Designing a minibinder for integration host factor subunit alpha

How does a small protein cover a surface that is greasy in some places, positively charged in others, and edged with backbone groups that need hydrogen bonds? This is the problem posed by integration host factor subunit alpha, part of a DNA-bending protein from Pseudomonadota. The binder meets it with 82 residues, arranged as three helices, a short strand and connecting loops.

Target sequence: MASLTKADLAENLVETIGLTKKDAKDLVEGFFQVIRESLVDREQVKLSGFGNFEVREKSQRPGRNPKTGEEIPITARTVVTFRPGQKLKAKVENYMQE

Starting binder: QPSLAEILFEIFAENALKGKLKNPKKMSPAQERAGEKFMAAVTGEDEDAVAEYDVVLDGEAGEDQATEEDALLGMFGAFALE

Modelled complex:
């Protein structure tokens, strides 16, 4: 069973605003690419009124192999945070009450 | 002026909220986790709440990790789950 995909979003654009399949695919890929490129550069992605994406780096920290008890550091990782804006919160609340 | 990303985000979010996103229940575990965190942040009382995602930006994710793509897809999919 396939997970939700970018192709599903592209089909949604075709159905709702009448784009060709090719144009919808290109827009969806461009959308994800723009966001990815900004986050890779560690730049905040501001979606005015909807929210902000920000990148944080989590440092390596101590861990332990539960099977052997051996100390194995938990690797550094990248965390993306999303802070929703008031416009998005209001939109969600409105739809949930209908 | 709104950017392309702002315009598309609004379109995807609104369409998902209106139930127009196909097959919203076919999310991977990573997408489901991202959607749960997203909805908690959006619907929560705490105005300072954020959704945190452990994502892989510069490589391929393992089975238990998410890419930023999966996190974004989970966010939109969460709107389609009532």
């Amino acid at each position: 069973m396939a997970s939700l995909t970018k192709a599903d979003l592209a089909e949604n654009l075709v159905e709702t605003i009448g784009l060709t399949k090719k144009d919808a695919k290109d827009l969806v890929e461009g959308f994800f690419q723009v966001i990815r490129e900004s986050l890779v550069d560690r730049e905040q992605v501001k979606l005015s009124g909807f929210g902000n994406f920000e990148v944080r780096e989590k440092s390596q920290r101590p861990g332990r192999n539960p099977k052997t008890g051996e100390e194995i550091p938990i690797t550094a990782r990248t965390v993306v945070t999303f802070r929703p804006g008031q416009k998005l919160k209001a939109k969600v609340e409105n739809y949930m009450q209908e | 002026q709104p950017s392309l990303a702002e315009i598309l985000f609004e379109i995807f979010a609104e369409n998902a909220l209106k139930g127009k996103l196909k097959n919203p229940k076919k999310m991977s575990p990573a997408q489901e986790r991202a959607g749960e965190k997203f909805m908690a942040a959006v619907t929560g009382e705490d105005e300072d709440a954020v959704a945190e995602y452990d994502v892989v930006l510069d490589g391929e994710a393992g089975e238990d990790q998410a890419t930023e793509e999966d996190a974004l897809l989970g966010m939109f999919g969460a709107f389609a789950l009532e």

The structures and the changes in binding all come from computation, not measurement. Each mutant is made from the current lead and compared with it, beginning with the starting binder. Mutations always belong to the binder.

What does L17V+F76I do to affinity for the target?

Prediction: Leaves it about unchanged. In binder helix 1, L17 lies against target K91, V92 and Y95, while the shorter valine reaches only Y95. In helix 3, I76 keeps the phenylalanine's contacts with target L9 and F31 and adds F32. Both replacements stay hydrophobic, which may explain the tolerance. The starting binder remains the current lead.

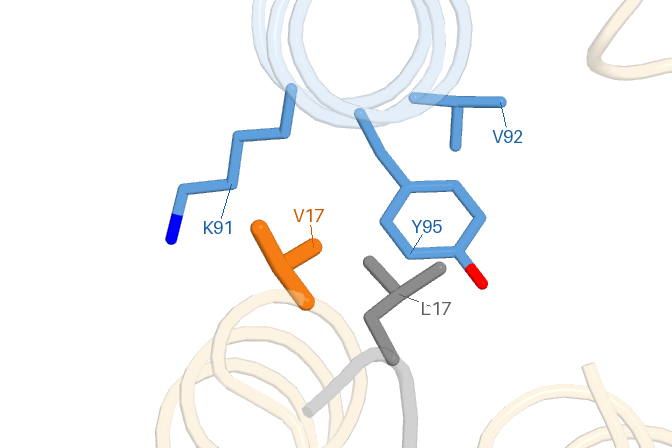
L17V beside target K91, V92 and Y95, with the old side chain gray, the new one orange and target residues blue. These views use one predicted model apiece and draw its polar contacts as dashes; only those that persist from model to model count as bonds in the text.

Verdict on E10A+E52Q+E69D?

Prediction: Highly detrimental. In the current lead, E10 rests on target F50, E52 on target V79 and T81, and E69 on target F32 and K6, forming a salt bridge with the lysine. The mutant cannot be placed reliably on the target, so its contacts are unknown, and this comparison cannot divide the blame. It is discarded.

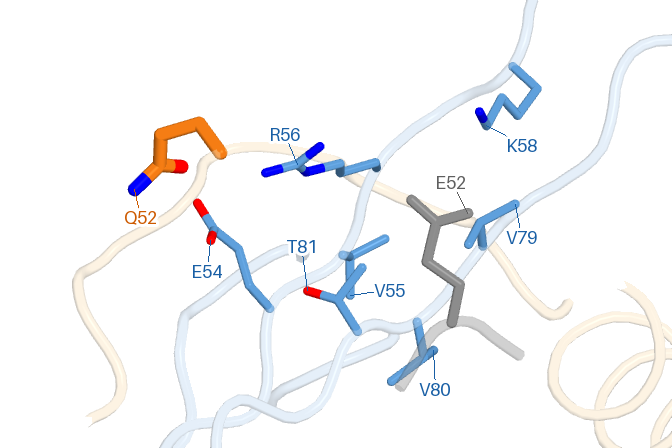
E52Q, overlaid on the lead's pose, near target R56, K58, V79 and T81.

Say we engineer L4A+I11L+F76Y into the binder. Gain, loss, or no real change in binding?

Prediction: A large loss. Binder L4 ordinarily meets target L27, binder I11 grazes target L13, and binder F76 sits against target L9 and F31. No dependable complex emerges for the mutant. Alanine may cover too little surface, or the tyrosine hydroxyl may be costly to bury among nonpolar groups. The current lead stands.

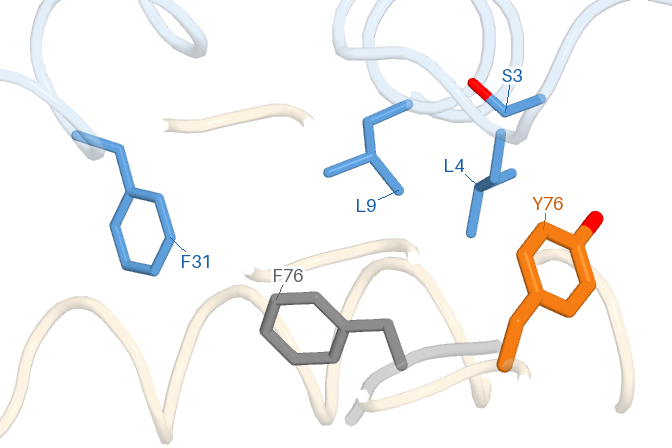
F76Y, overlaid on the lead's pose, near target L4, L9 and F31.

Is binding to the target diminished in the L17A+F38T+L72V mutant?

Prediction: Yes, greatly diminished. Three hydrophobic binder side chains shrink together: L17 against target K91, V92 and Y95; F38, in helix 2, against target F82 and L88; and L72 against target F32, I35 and F53. The mutant's position is uncertain, but thinning the nonpolar faces of all three helices is a plausible cause. None of these mutations is kept.

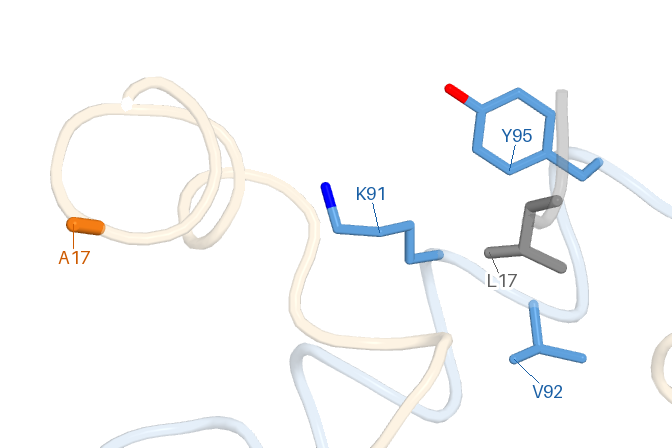
L17A, overlaid on the lead's pose, near target K91, V92 and Y95.

Is the F9M+M27F+D48E mutant a stronger binder?

Prediction: No, it is a far weaker one. Binder F9 nestles among target F31, L47, F50 and F53, a largely aromatic cluster suited to a ring. In the binder's loops, M27 touches target L4 and D48 pairs with target R83. The mutations preserve hydrophobicity or charge, yet leave no convincing bound arrangement, suggesting that shape matters at one or more positions. The mutant is set aside.

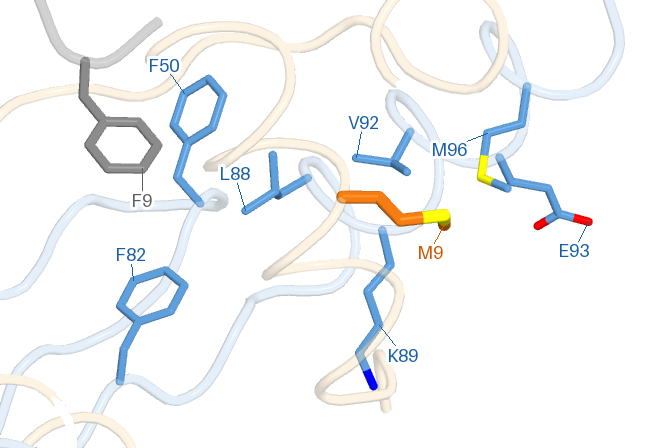
F9M, overlaid on the lead's pose, with target F50, F82, L88 and V92.

Does I11M+F38I leave the binder holding the target better or worse than the current lead?

Prediction: Much worse. Binder I11 only brushes target L13, whereas binder F38 presses against target F82 and L88. With no trustworthy structure for the mutant, the lost ring is only a suspect, although both mutants that replace F38 fare badly. The current lead is retained.

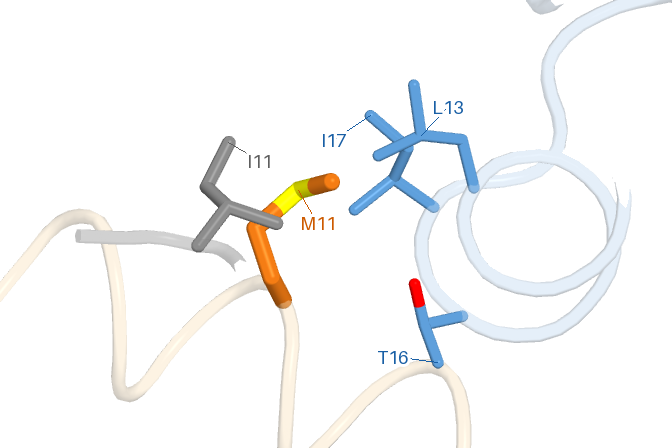
I11M, overlaid on the lead's pose, near target L13, T16 and I17.

What does E82Q do to affinity for the target?

Prediction: Raises it. The binder's last residue has no stable partner as glutamate and just grazes target M96 as glutamine. Elsewhere, binder L21 gains contact with target L9, and binder D48 loses a backbone hydrogen bond to target R83. These small shifts do not clearly explain the gain. The mutant becomes the current lead.

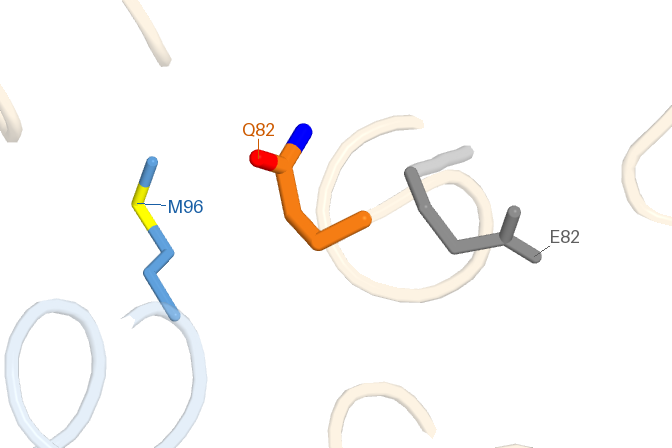
E82Q beside target M96.

Verdict on E14V+K26M+G77E?

Prediction: Detrimental. Binder E14 forms a salt bridge with target K91 and a hydrogen bond with target Y95, and valine can make neither. Binder K26 lies along target A2 and S3 and bonds backbone to backbone with target L4, while methionine touches target M1 instead. Binder position 77 skims target L4 either way. Binder N15 also loses its hydrogen bond to target T16, so missing polar links probably contribute. The mutant is dropped.

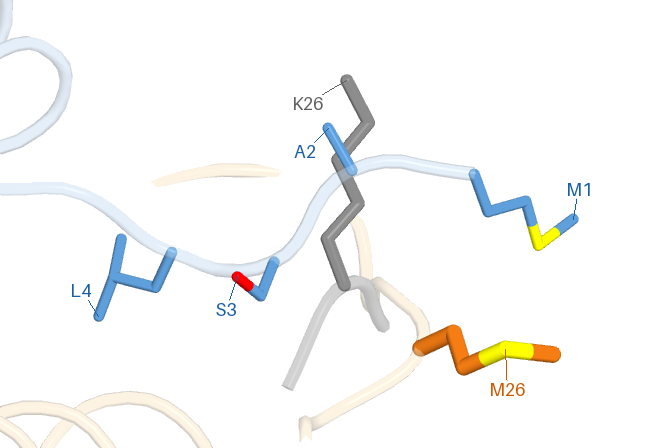
K26M beside target M1, A2, S3 and L4.

Say we engineer E69D alone into the binder. Gain, loss, or no real change in binding?

Prediction: A large loss. E69, in binder helix 3, stretches along target K6 and F32 and pairs with the lysine's charge. Aspartate keeps the charge but is one methylene shorter, and the mutant has no well-defined placement. Reach, then, appears to matter here. This mutation could also account for the result of E10A+E52Q+E69D. E69 stays.

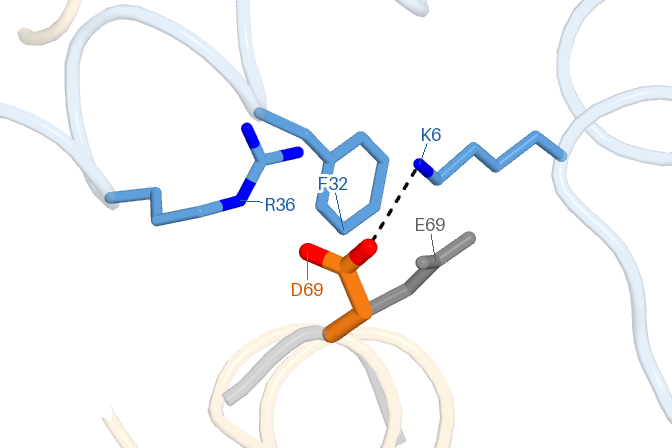
E69D beside target K6, F32 and R36.

Is binding to the target diminished in the D54S+V55H mutant?

Prediction: Yes, sharply diminished. At the end of the binder's strand, D54 forms a salt bridge with target R77. Binder V55 shares a backbone hydrogen bond with target T78 and fits against target T78 and V80. Serine removes the charge, and histidine is bulkier and more polar than valine. Either might unsettle this edge, but the modelled complex is too uncertain to tell. Neither is kept.

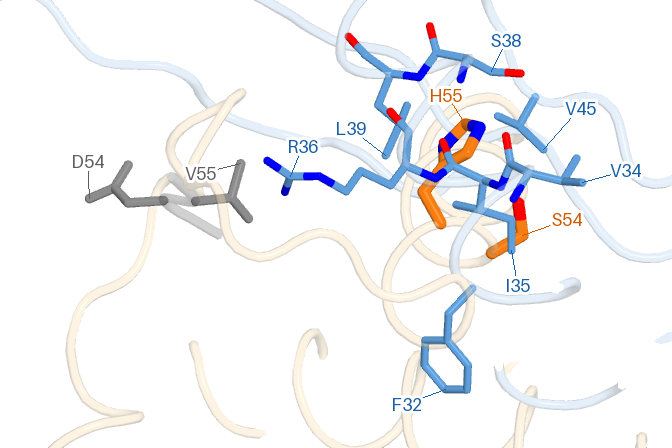
D54S+V55H, overlaid on the lead's pose, with target F32, I35, R36 and L39.

Is the E52L+E68V+A71I mutant a stronger binder?

Prediction: Yes, stronger. Binder L52 covers target V79 and T81, as the glutamate does. Binder V68 gives up a salt bridge with target R36 but still leans on that residue, and binder I71 lightly touches target F53, where alanine has no steady partner. Added nonpolar surface may help, though no single mutation can take the credit. All three enter the current lead.

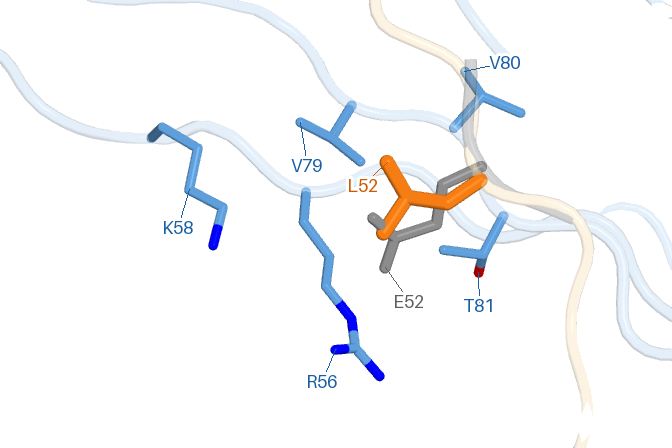
E52L beside target R56, K58, V79 and T81.

Does G44S+F79L leave the binder holding the target better or worse than the current lead?

Prediction: Better. In a binder loop, position 44 goes from a glancing contact with target K89 to a backbone hydrogen bond with it. In helix 3, F79 rests on target L88 and V92, whereas leucine only brushes V92. The new bond, or a less flexible loop, may outweigh the reduced packing, but the two mutations are not separated. Both are carried forward.

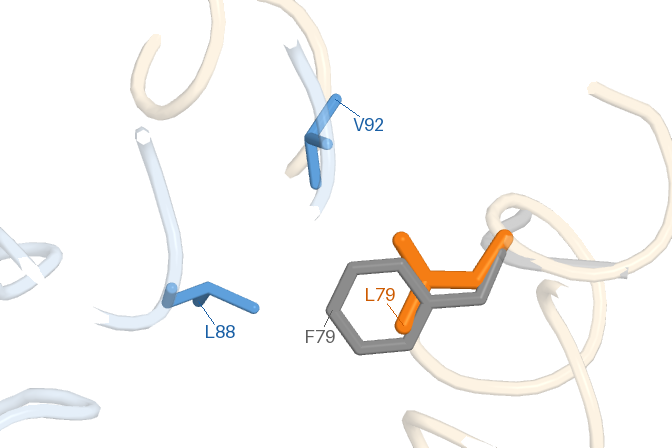
F79L beside target L88 and V92.

What does E47L+E69K+L72Y do to affinity for the target?

Prediction: Lowers it greatly. In the current lead, E47 makes a backbone hydrogen bond to target R83, E69 lies against target K6 and F32, and L72 meets target F32 and I35. The mutant yields no credible complex. Its new lysine may repel target K6, and its tyrosine may crowd a nonpolar spot that fits leucine. The current lead holds.

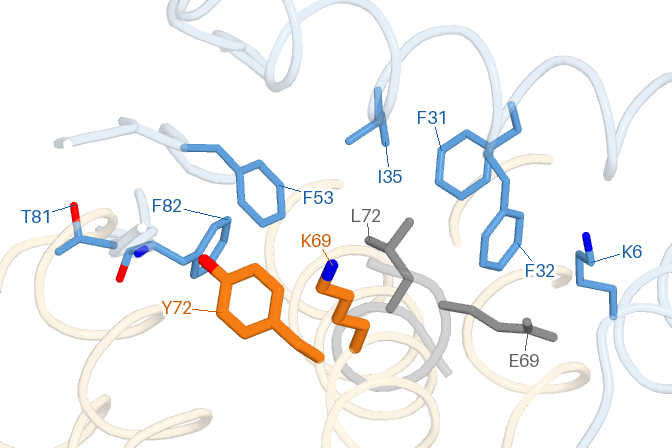
E69K+L72Y, overlaid on the lead's pose, near target K6, F32, I35 and F53.

Verdict on I11L+L52E+L57W?

Prediction: Beneficial. Binder L11 keeps contact with target I17 and adds L13. Restoring glutamate at binder position 52 preserves the packing on target V79 and T81 and now brings salt bridges to target R56 and K58. In the loop after the strand, W57 still covers target L39, V40 and T78, while also reaching target R42 and making a backbone hydrogen bond to target R36. Each mutation adds contacts, so any may contribute. This mutant becomes the current lead.

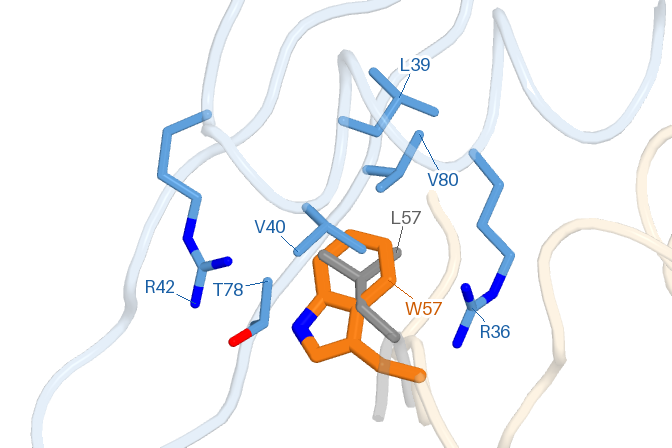
L57W beside target R36, L39, V40, R42 and T78.

Say we engineer L73A into the binder. Gain, loss, or no real change in binding?

Prediction: Loss. From binder helix 3, L73 reaches target L4, T5, L9 and F32. Alanine retains only T5, probably leaving a hydrophobic hollow underfilled. New contacts from binder F9 to target I35 and F53 apparently do not compensate. L73 stays.

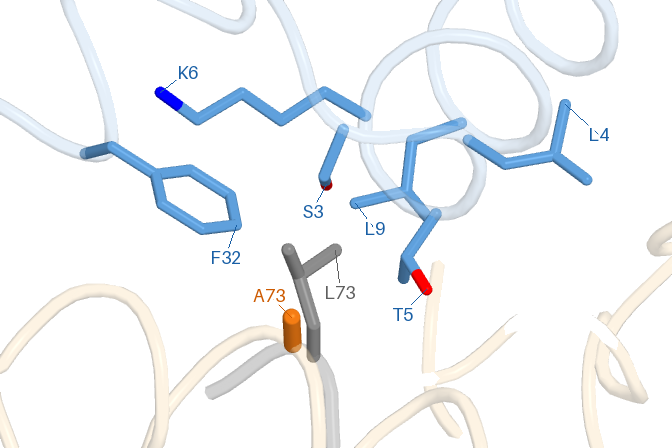
L73A beside target L4, T5, L9 and F32.

Is binding to the target diminished in the V68D mutant?

Prediction: Yes, diminished. Aspartate trades valine's packing against target R36 for a salt bridge. Meanwhile, binder D58 loses its own bridge to that arginine, and binder W57 loses its hydrogen bond to it and its contact with target R42. The new charge pair seems to displace existing interactions. Glutamate and valine both lie against the arginine, suggesting that packing counts for more here than charge alone. V68 stays.

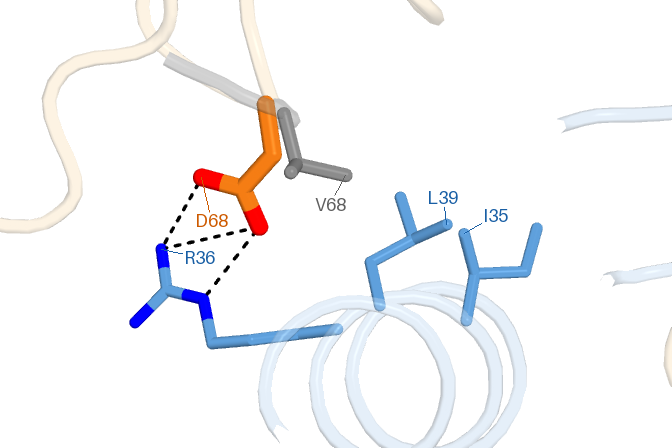
V68D beside target I35, R36 and L39.

Is the K22R+S28M+Y53L mutant a stronger binder?

Prediction: No, it is a weaker binder. Binder K22 pairs with target E15, whereas arginine turns to target D8 and the backbone of target A2 and S3. Binder position 28 exchanges packing on target S3 for a backbone hydrogen bond, and binder L53 keeps the strand's bond to target V80. Binder L11 and N15 lose touch with target L13 and T16, respectively. A rearranged loop may disturb helix 1, but the contacts do not settle the cause. The mutant is not kept.

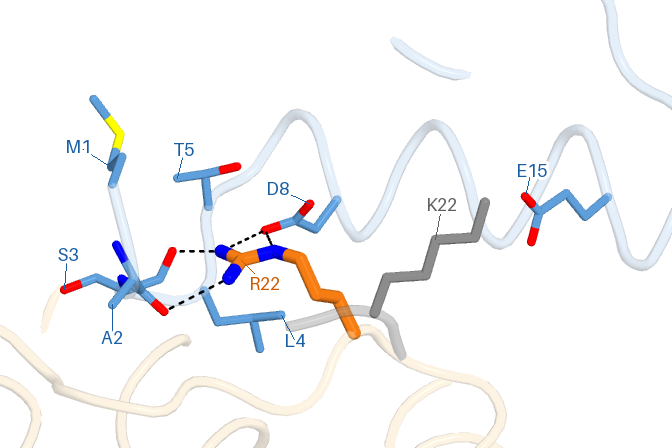
K22R beside target A2, S3, D8 and E15.

The best design overall is the starting binder with I11L+G44S+L57W+E68V+A71I+F79L+E82Q, position 52 having returned to glutamate. It is predicted to bind far better than the start, and its interface is modelled with confidence.

Final binder: QPSLAEILFELFAENALKGKLKNPKKMSPAQERAGEKFMAAVTSEDEDAVAEYDVVWDGEAGEDQATVEDILLGMFGALALQ

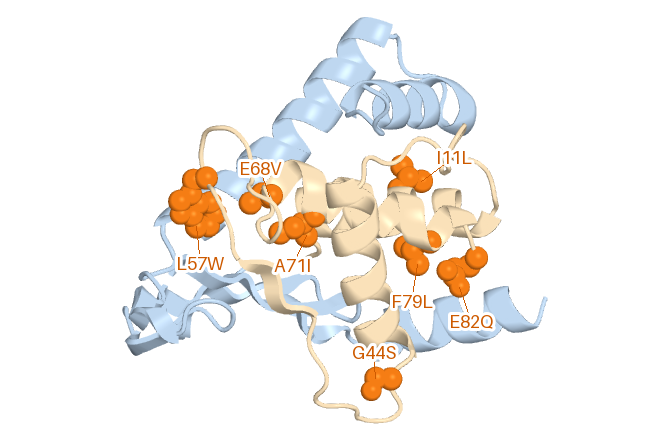
The whole final complex, with the target pale blue, the binder pale orange and side chains that differ from the start as orange spheres.

What does this target want from a binder? The predictions favor well-fitted hydrophobic side chains on all three binder helices: F9 and F12 around target F31, F38 against target F82 and L88, and L72 and L73 around target F32. Of these, only L73 is tested alone, and the others rest on contacts or combined mutations. Binder position 76 appears to accept phenylalanine or isoleucine. Tryptophan at 57, leucine at 11 and 79, serine at 44 and isoleucine at 71 are favored as parts of combinations, and glutamine at 82 is favored by itself.

Around this core, the predictions favor a binder strand paired with the backbone of target T78, V80 and F82, with binder acids D48, E52 and D54 facing nearby basic residues and E14 facing target K91. Binder position 69 prefers glutamate's length, and position 68 a side chain that lies against target R36, such as valine. The predictions argue against trimming the large hydrophobic residues, against aspartate at either 68 or 69, and against assuming that a conserved charge or a new salt bridge makes up for a poorer fit.